Client: Which surface of the target, L antigen family member 3, does this nanobody cover?

The target sequence is: MEALPLHFQLDVPFPCSTEAQIAHNSLSPDAEPRKGGVSRTLSVQDNVLSVHWQADEARILRVSVGSFLEHLSLVVRTMDRFGPALSDS

The starting nanobody is: DVQLVESGGGLVHPGGSLRLSCAASGRSFYIYAMGWFRQAPGKDREFVAAITLSGGSTYYADSVQGRFTISRDNDKNSVYLQMNSLKPEDTAVYYCAATLVTGSPSDEIFYLYWGRGTQVTVSS

Consultant: The site spans helices, a neighbouring strand and a short loop, with hydrophobic side chains among charged ones. Every structure and binding effect here is a computational prediction, not an experimental measurement. Residues are numbered sequentially along each chain, not by an antibody scheme.

Client: What does R27E/F110S do to the binder?

Consultant: It reverses a charge in the CDR1 loop and removes an aromatic ring from CDR3. The starting design has no reliable placement on the target, so its residues have no known partners. The pair is predicted to be damaging, and the placement stays uncertain.

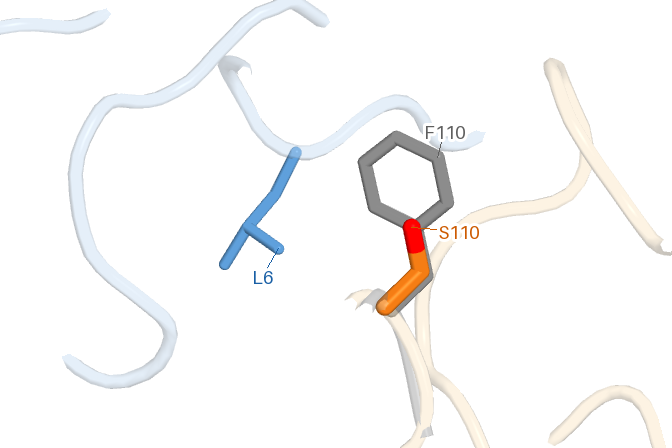
F110S is shown near target Leu6, with the old binder laid onto the new pose, the old side chain gray, the new one orange and the target blue. The close-ups each come from a single predicted structure, whose polar contacts are dashed; the discussion ignores those that don't recur across predictions.

Client: And V101L/D107Y, both in CDR3?

Consultant: One enlarges a hydrophobic side chain, and the other trades an acid for an aromatic. The modelled interface deteriorates relative to the start, with no dependable contacts to say why.

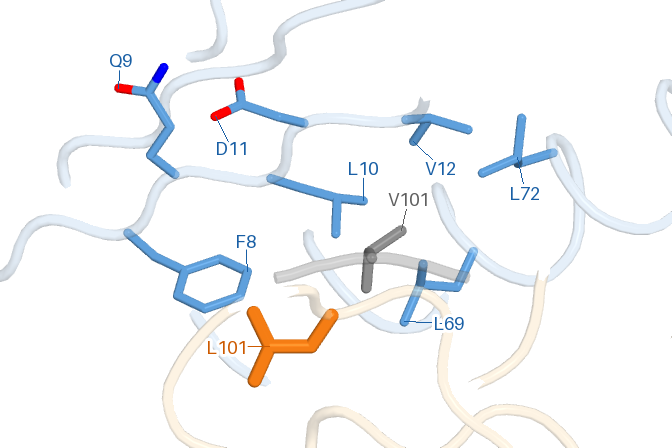
V101L appears among target residues including Leu10, Val12 and Leu69.

Client: How about L100Y/I109Q?

Consultant: Two aliphatic CDR3 residues become an aromatic and a polar amide. This is predicted to be damaging, and the binder's position remains unresolved.

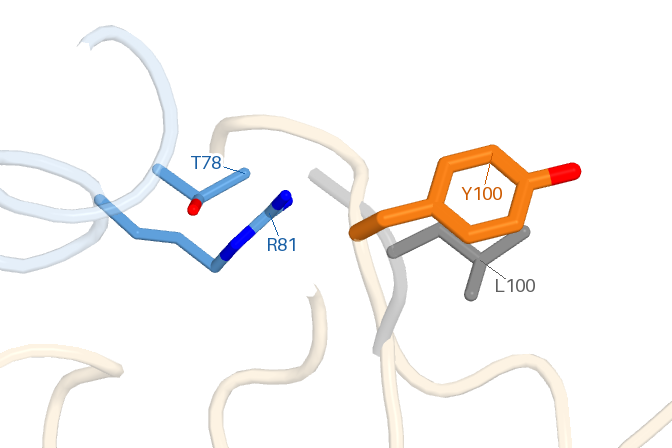
L100Y is drawn with target Thr78 and Arg81, the old binder overlaid on the new pose.

Client: What if the side chains stay hydrophobic, as in L100M/F110W?

Consultant: With a flexible methionine and a larger ring in CDR3, the modelled interface deteriorates. There is no trustworthy geometry to interpret.

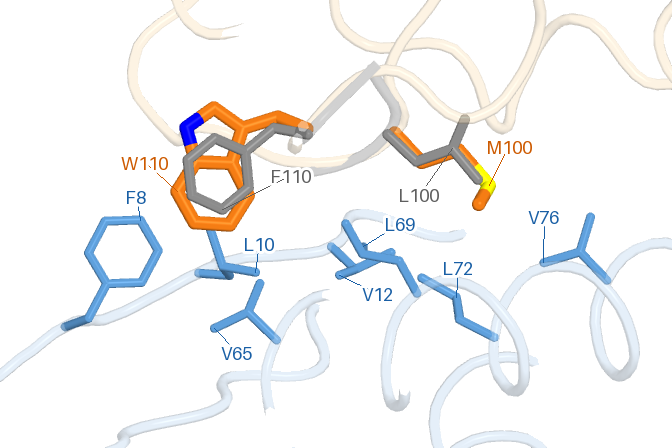
L100M/F110W is shown with target residues including Phe8, Val65, Leu69 and Val76.

Client: What about R27M/Y30K/G103S?

Consultant: This relocates a positive charge within CDR1, removes a ring there and replaces a flexible CDR3 glycine. The combination is predicted to be damaging, again without a settled pose.

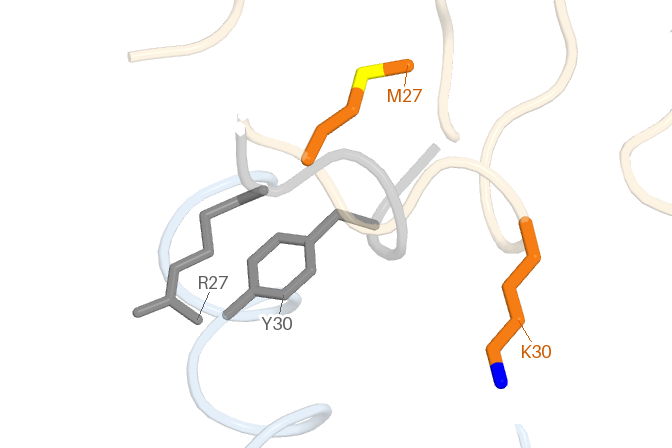
R27M/Y30K is shown with the old binder overlaid on the new pose and no target residue near enough to draw.

Client: How does L100I/G103L/L112G fare?

Consultant: It redistributes bulk along CDR3, changing the branching at 100, adding a side chain at 103 and removing one at 112. The modelled interface deteriorates, for reasons the uncertain structure cannot reveal.

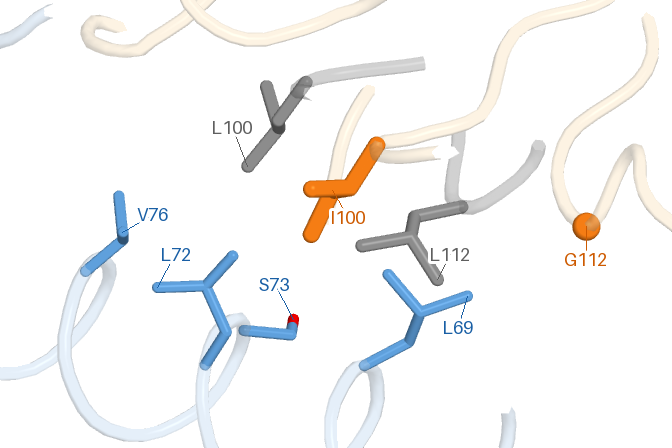
L100I/L112G appears beside target Leu69, Leu72, Ser73 and Val76.

Client: And D107G alone?

Consultant: Removing this CDR3 acid is predicted to be damaging. Its charge may be useful, or glycine may loosen the loop, but neither design is placed firmly enough to tell.

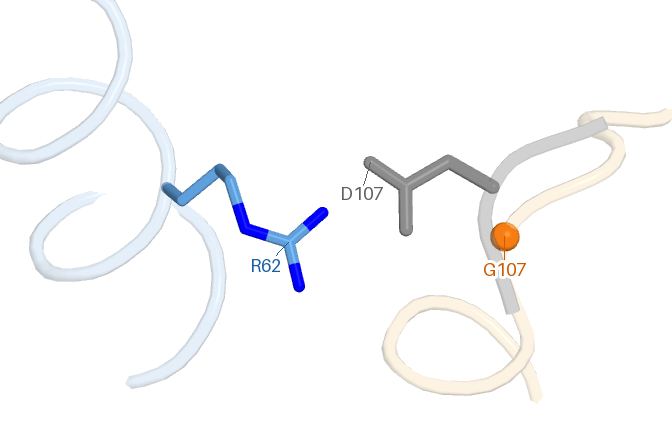
D107G is drawn with target Arg62.

Client: What happens with I109Y?

Consultant: A branched CDR3 side chain gives way to a larger ring with a hydroxyl, and the modelled interface deteriorates. No reliable contacts explain it.

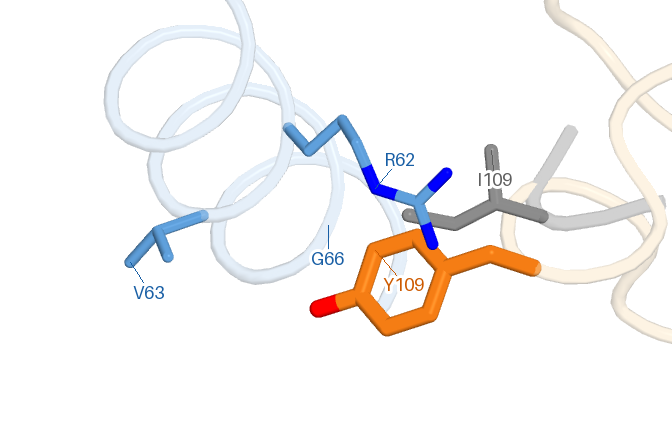
I109Y is shown near target Arg62, Val63 and Gly66.

Client: How about Y30D/D107T/L112I?

Consultant: CDR1 gains an acid, while CDR3 loses one and swaps a leucine for its isomer. Together they are predicted to be damaging, and the docking is still ambiguous.

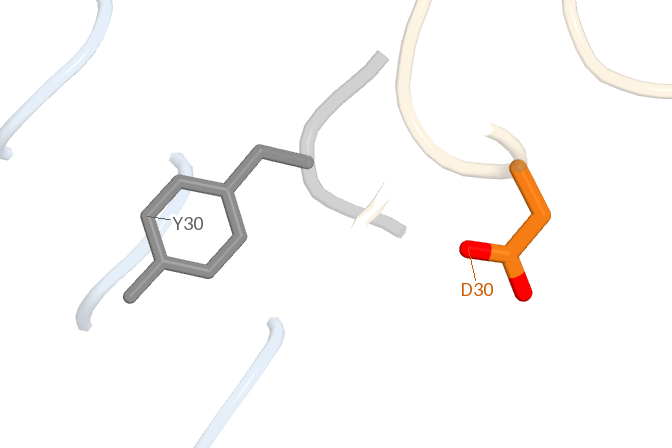
Y30D is shown with the old binder superposed on the new pose and no target residue within drawing range.

Client: And F29S/Y30F/V101I?

Consultant: These strip a ring and a tyrosine hydroxyl from CDR1 and slightly enlarge binder Val101. The modelled interface deteriorates, with no clear pose to assign the blame.

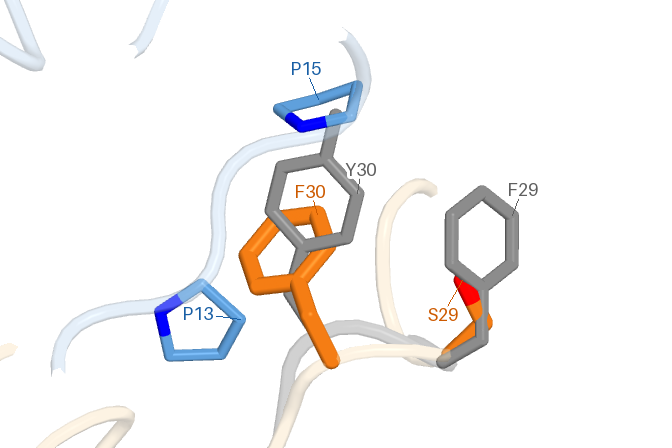
F29S/Y30F appears with target Pro13 and Pro15, the old binder overlaid on the new pose.

Client: What comes of R27K/F29L/Y30Q?

Consultant: CDR1 keeps its positive charge but gives up two aromatics. That is predicted to be damaging and leaves the placement unresolved. The starting design remains the running best.

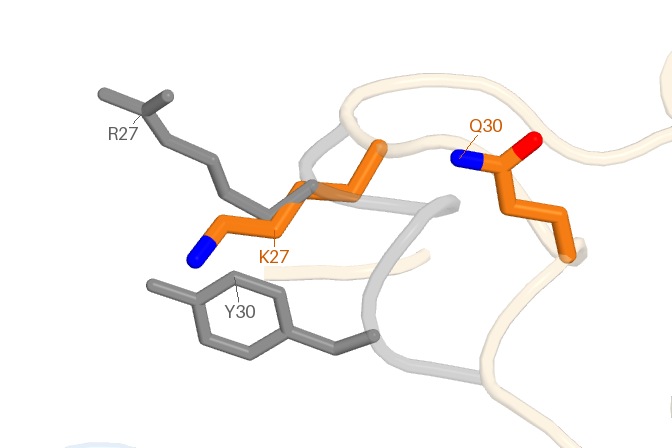
R27K/Y30Q is shown with the old binder laid onto the new pose and no target residue close enough to include.

Client: What about G103S/F110W?

Consultant: Both CDR3 mutations appear earlier with other partners. When they are paired, the modelled interface deteriorates too, though their separate effects and their contacts remain unknown.

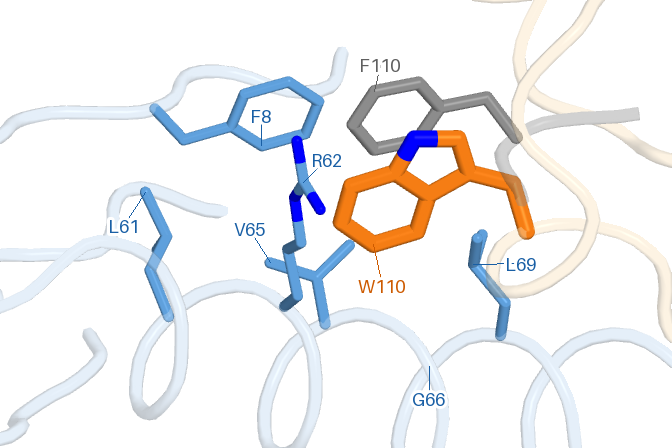
F110W is drawn among target residues including Phe8, Arg62, Val65 and Leu69.

Client: And F29R alone?

Consultant: It replaces a CDR1 phenylalanine of unknown contacts with a long, positive side chain. This is predicted to be strongly advantageous. The binder now takes a well-defined pose, with its Arg29 resting against target Pro15 and forming a salt bridge to target Glu19. A charge pair probably helps specify one orientation, which serine and leucine, tried here in combinations, could not do in the same way. F29R is carried forward in the running best.

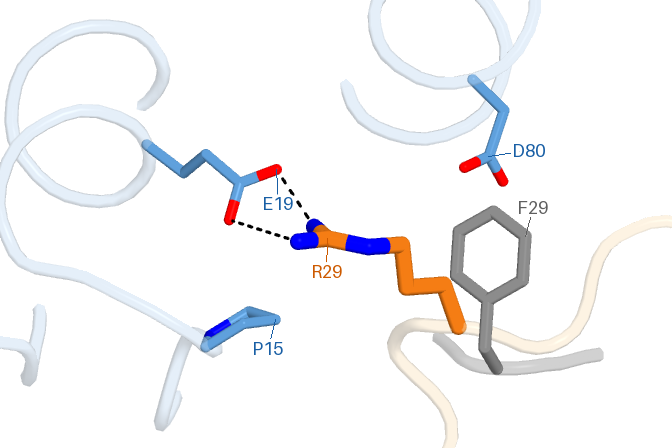
F29R is shown with target Pro15, Glu19 and Asp80, the old binder overlaid on the new pose.

Client: From there, what does R27Q/S28T/I109L do?

Consultant: In CDR1, Arg27 only grazes target Asp80 and Ser28 has no consistent partner. In CDR3, Ile109 just brushes target Leu69. With the mutations, the modelled interface improves, and all three join the running best.

Binder Gln27 hydrogen-bonds to the backbone of target Arg77 and lies against both that residue and Asp80, while Thr28 still has no steady contact. Binder Leu109 settles against target Arg62 and Val65, and binder Val101 gains contact with target Leu69. A neutral amide may suit a spot between opposite charges, and leucine's branching may fit the helix better, but no mutation is isolated.

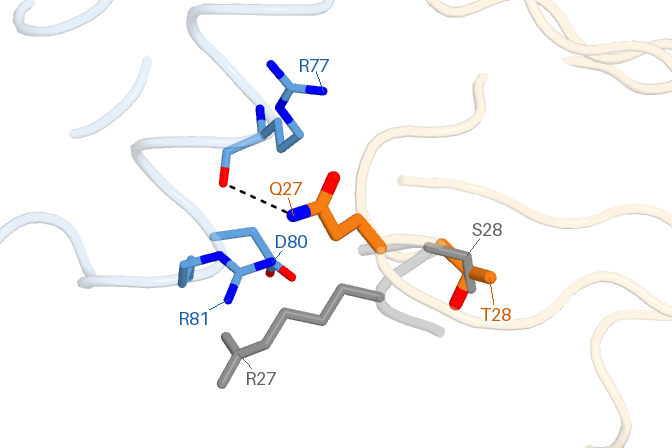
R27Q/S28T appears beside target Arg77, Asp80 and Arg81.

Client: How does Y30R/V101F/L112S compare?

Consultant: Binder Tyr30 lies against target Phe14, Pro15, Glu19, Val76, Met79 and Asp80, hydrogen-bonding to Glu19. Binder Val101 meets target Leu10, Val12 and Leu69, and binder Leu112 also touches Leu69. Replacing all three is predicted to be severely damaging, so the running best stands. The defined pose is lost. Phenylalanine may crowd the space between strand and helix, and serine removes hydrophobic surface, but this design cannot separate the causes.

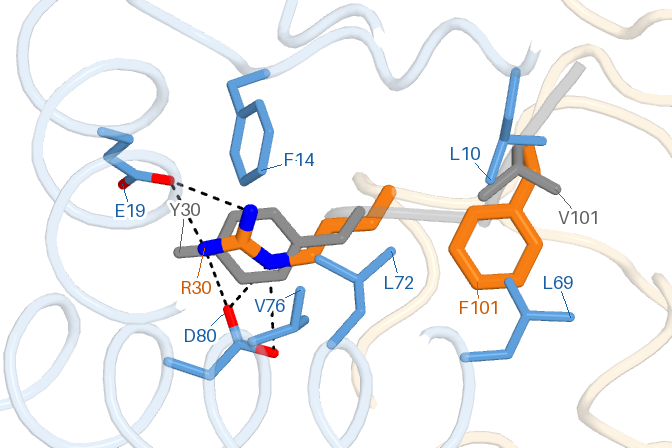
Y30R/V101F is drawn with target residues including Leu10, Glu19, Leu69 and Asp80.

Client: What about L100I by itself?

Consultant: Binder Leu100 sits against target Leu72 and Val76. The mutation is predicted to be tolerated, with essentially no change, and is not carried forward. Isoleucine keeps both partners, probably because its size and chemistry are so similar. Binder Gln27 and Arg29 gain a hydrogen bond and a salt bridge, respectively, to target Asp80, and binder Phe110 reaches target Leu69, yet these bring no clear predicted benefit.

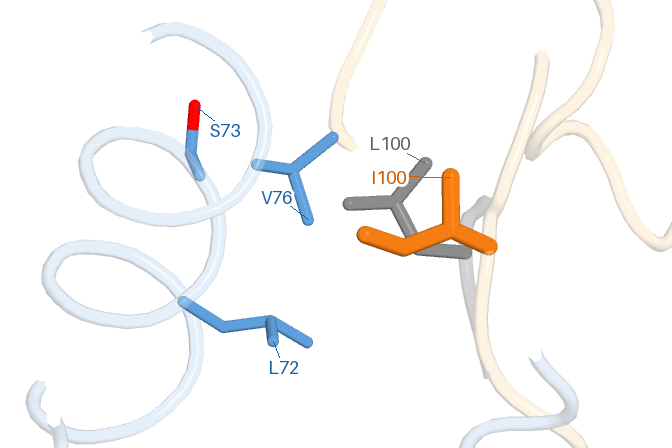
L100I is shown with target Leu72, Ser73 and Val76.

Client: And Y30R/S104P?

Consultant: Binder Tyr30 has that broad footprint and its hydrogen bond to target Glu19, while Ser104 in CDR3 has no regular partner. The modelled interface improves, making this the running best.

Binder Arg30 keeps contact with target Phe14, Pro15 and Val76 and forms salt bridges to both Glu19 and Asp80. Binder Pro104 meets target Phe8, and binder Phe110 gains target Leu69. In exchange, binder Gln27, Leu100 and Leu112 stop packing against target Arg77, Leu72 and Leu69, respectively.

Arginine plausibly suits a hydrophobic patch flanked by acids, with its stem covering the patch and its tip pairing with the charges. Proline may also stiffen CDR3, so the credit cannot be divided. The result does suggest that the earlier collapse with Y30R involves V101F, L112S or their combination with it.

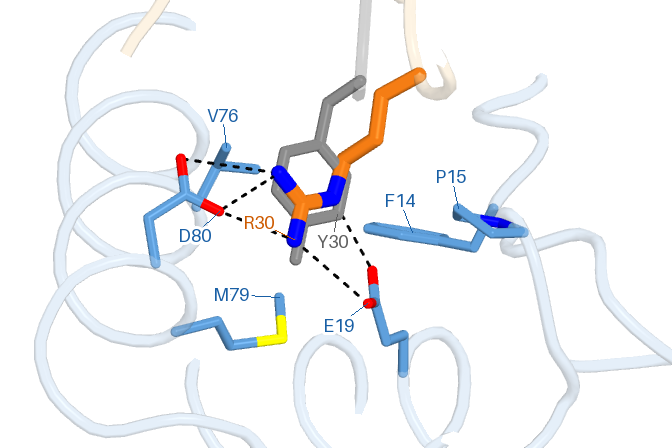
Y30R appears with target Phe14, Pro15, Glu19, Val76, Met79 and Asp80.

Client: What does R30L/G103A/L109F do?

Consultant: Binder Arg30 bridges those two acids, Gly103 skims target Leu10, and binder Leu109 leans on target Arg62 and Val65. The set is predicted to be damaging and is not kept.

Binder Leu30 retains the hydrophobic contacts but neither salt bridge, and Ala103 still hardly reaches target Leu10. Binder Phe109 spreads onto target Gly66 and Leu69 as well. Binder Gln27 gains a hydrogen bond to the backbone of target Val76, and binder Leu112 regains target Leu69. However, binder Val101, Pro104 and Phe110 lose target Val12, Phe8 and Val65, respectively. The missing charge pairs are a likely cost, and the ring at 109 may displace its neighbours.

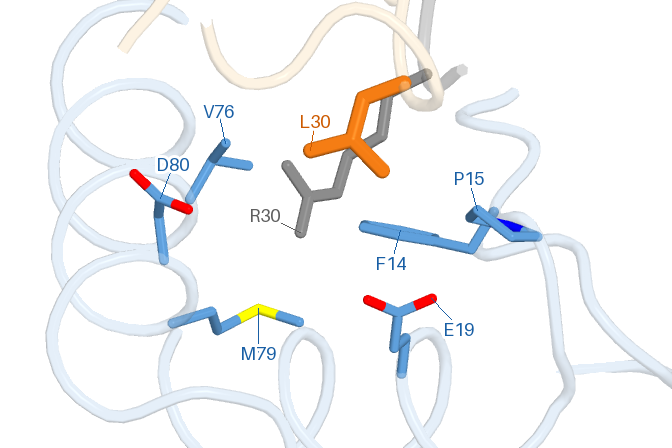
R30L is drawn among target residues including Phe14, Glu19, Val76 and Asp80.

Client: How about L100V/T102Y?

Consultant: Binder Leu100 touches target Val76. Binder Thr102, also in CDR3, lies along target Asp11 on the strand, with one hydrogen bond between the backbones and another from its side chain to the target backbone. Here the modelled interface deteriorates, and neither mutation is kept.

Binder Val100 leaves target Val76 and only brushes Val12 and Pro13. Binder Tyr102 preserves the backbone pairing and adds contact with target Pro13, but loses the side-chain hydrogen bond. Binder Arg30 trades target Phe14 for Met79, binder Leu109 replaces Val101 against target Leu69, and binder Leu112 meets target Ser73. Valine may be too short to reach the helix, and tyrosine's hydroxyl too distant to replace threonine's. Either could account for the loss.

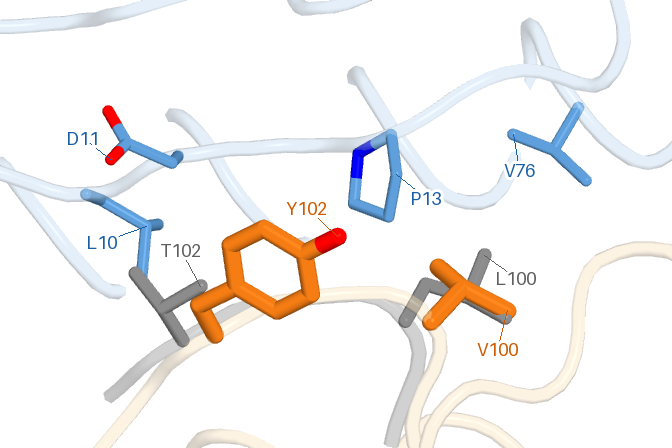
L100V/T102Y is shown with target Leu10, Asp11, Pro13 and Val76.

Client: Which design is best overall?

Consultant: The one carrying R27Q/S28T/F29R/Y30R/S104P/I109L. Its modelled interface improves greatly on the start and is predicted with confidence.

Its sequence is: DVQLVESGGGLVHPGGSLRLSCAASGQTRRIYAMGWFRQAPGKDREFVAAITLSGGSTYYADSVQGRFTISRDNDKNSVYLQMNSLKPEDTAVYYCAATLVTGPPSDELFYLYWGRGTQVTVSS

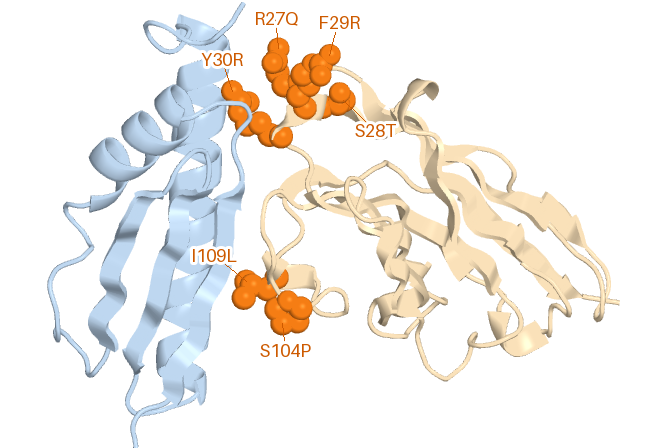
The whole final complex is shown with the target pale blue, the binder pale orange and the side chains that differ from the start as orange spheres.

Client: So what does this target want from a binder?

Consultant: In CDR1, the predictions favor long, positive side chains near target Glu19 and Asp80. Arginine at binder position 29 is the only gain traced to a single mutation, although in the final design it rests on target Pro15 while binder Arg30 makes the salt bridges. Binder Gln27 adds contact with target Asp80.

In CDR3, they favor hydrophobic side chains fitted across the strand and helix. Binder Leu100 covers target Val76, with isoleucine tolerated. Binder Val101 fits among target Leu10, Val12 and Leu69, binder Pro104 meets target Phe8, and binder Leu109 lies on target Arg62 and Val65. The ring of binder Phe110 spans target Phe8, Leu10, Val65 and Leu69. Polar links complete the site: binder Thr102 hydrogen-bonds to the backbone of target Asp11, and binder Asp107 forms a salt bridge with target Arg62.

The predictions disfavor glycine at binder position 107 and tyrosine at 109, each tried alone on the starting design. They also lean against aromatics at 100 to 102, phenylalanine at 109, leucine at 30 and replacing Phe110, though those cautions rest on combined mutations.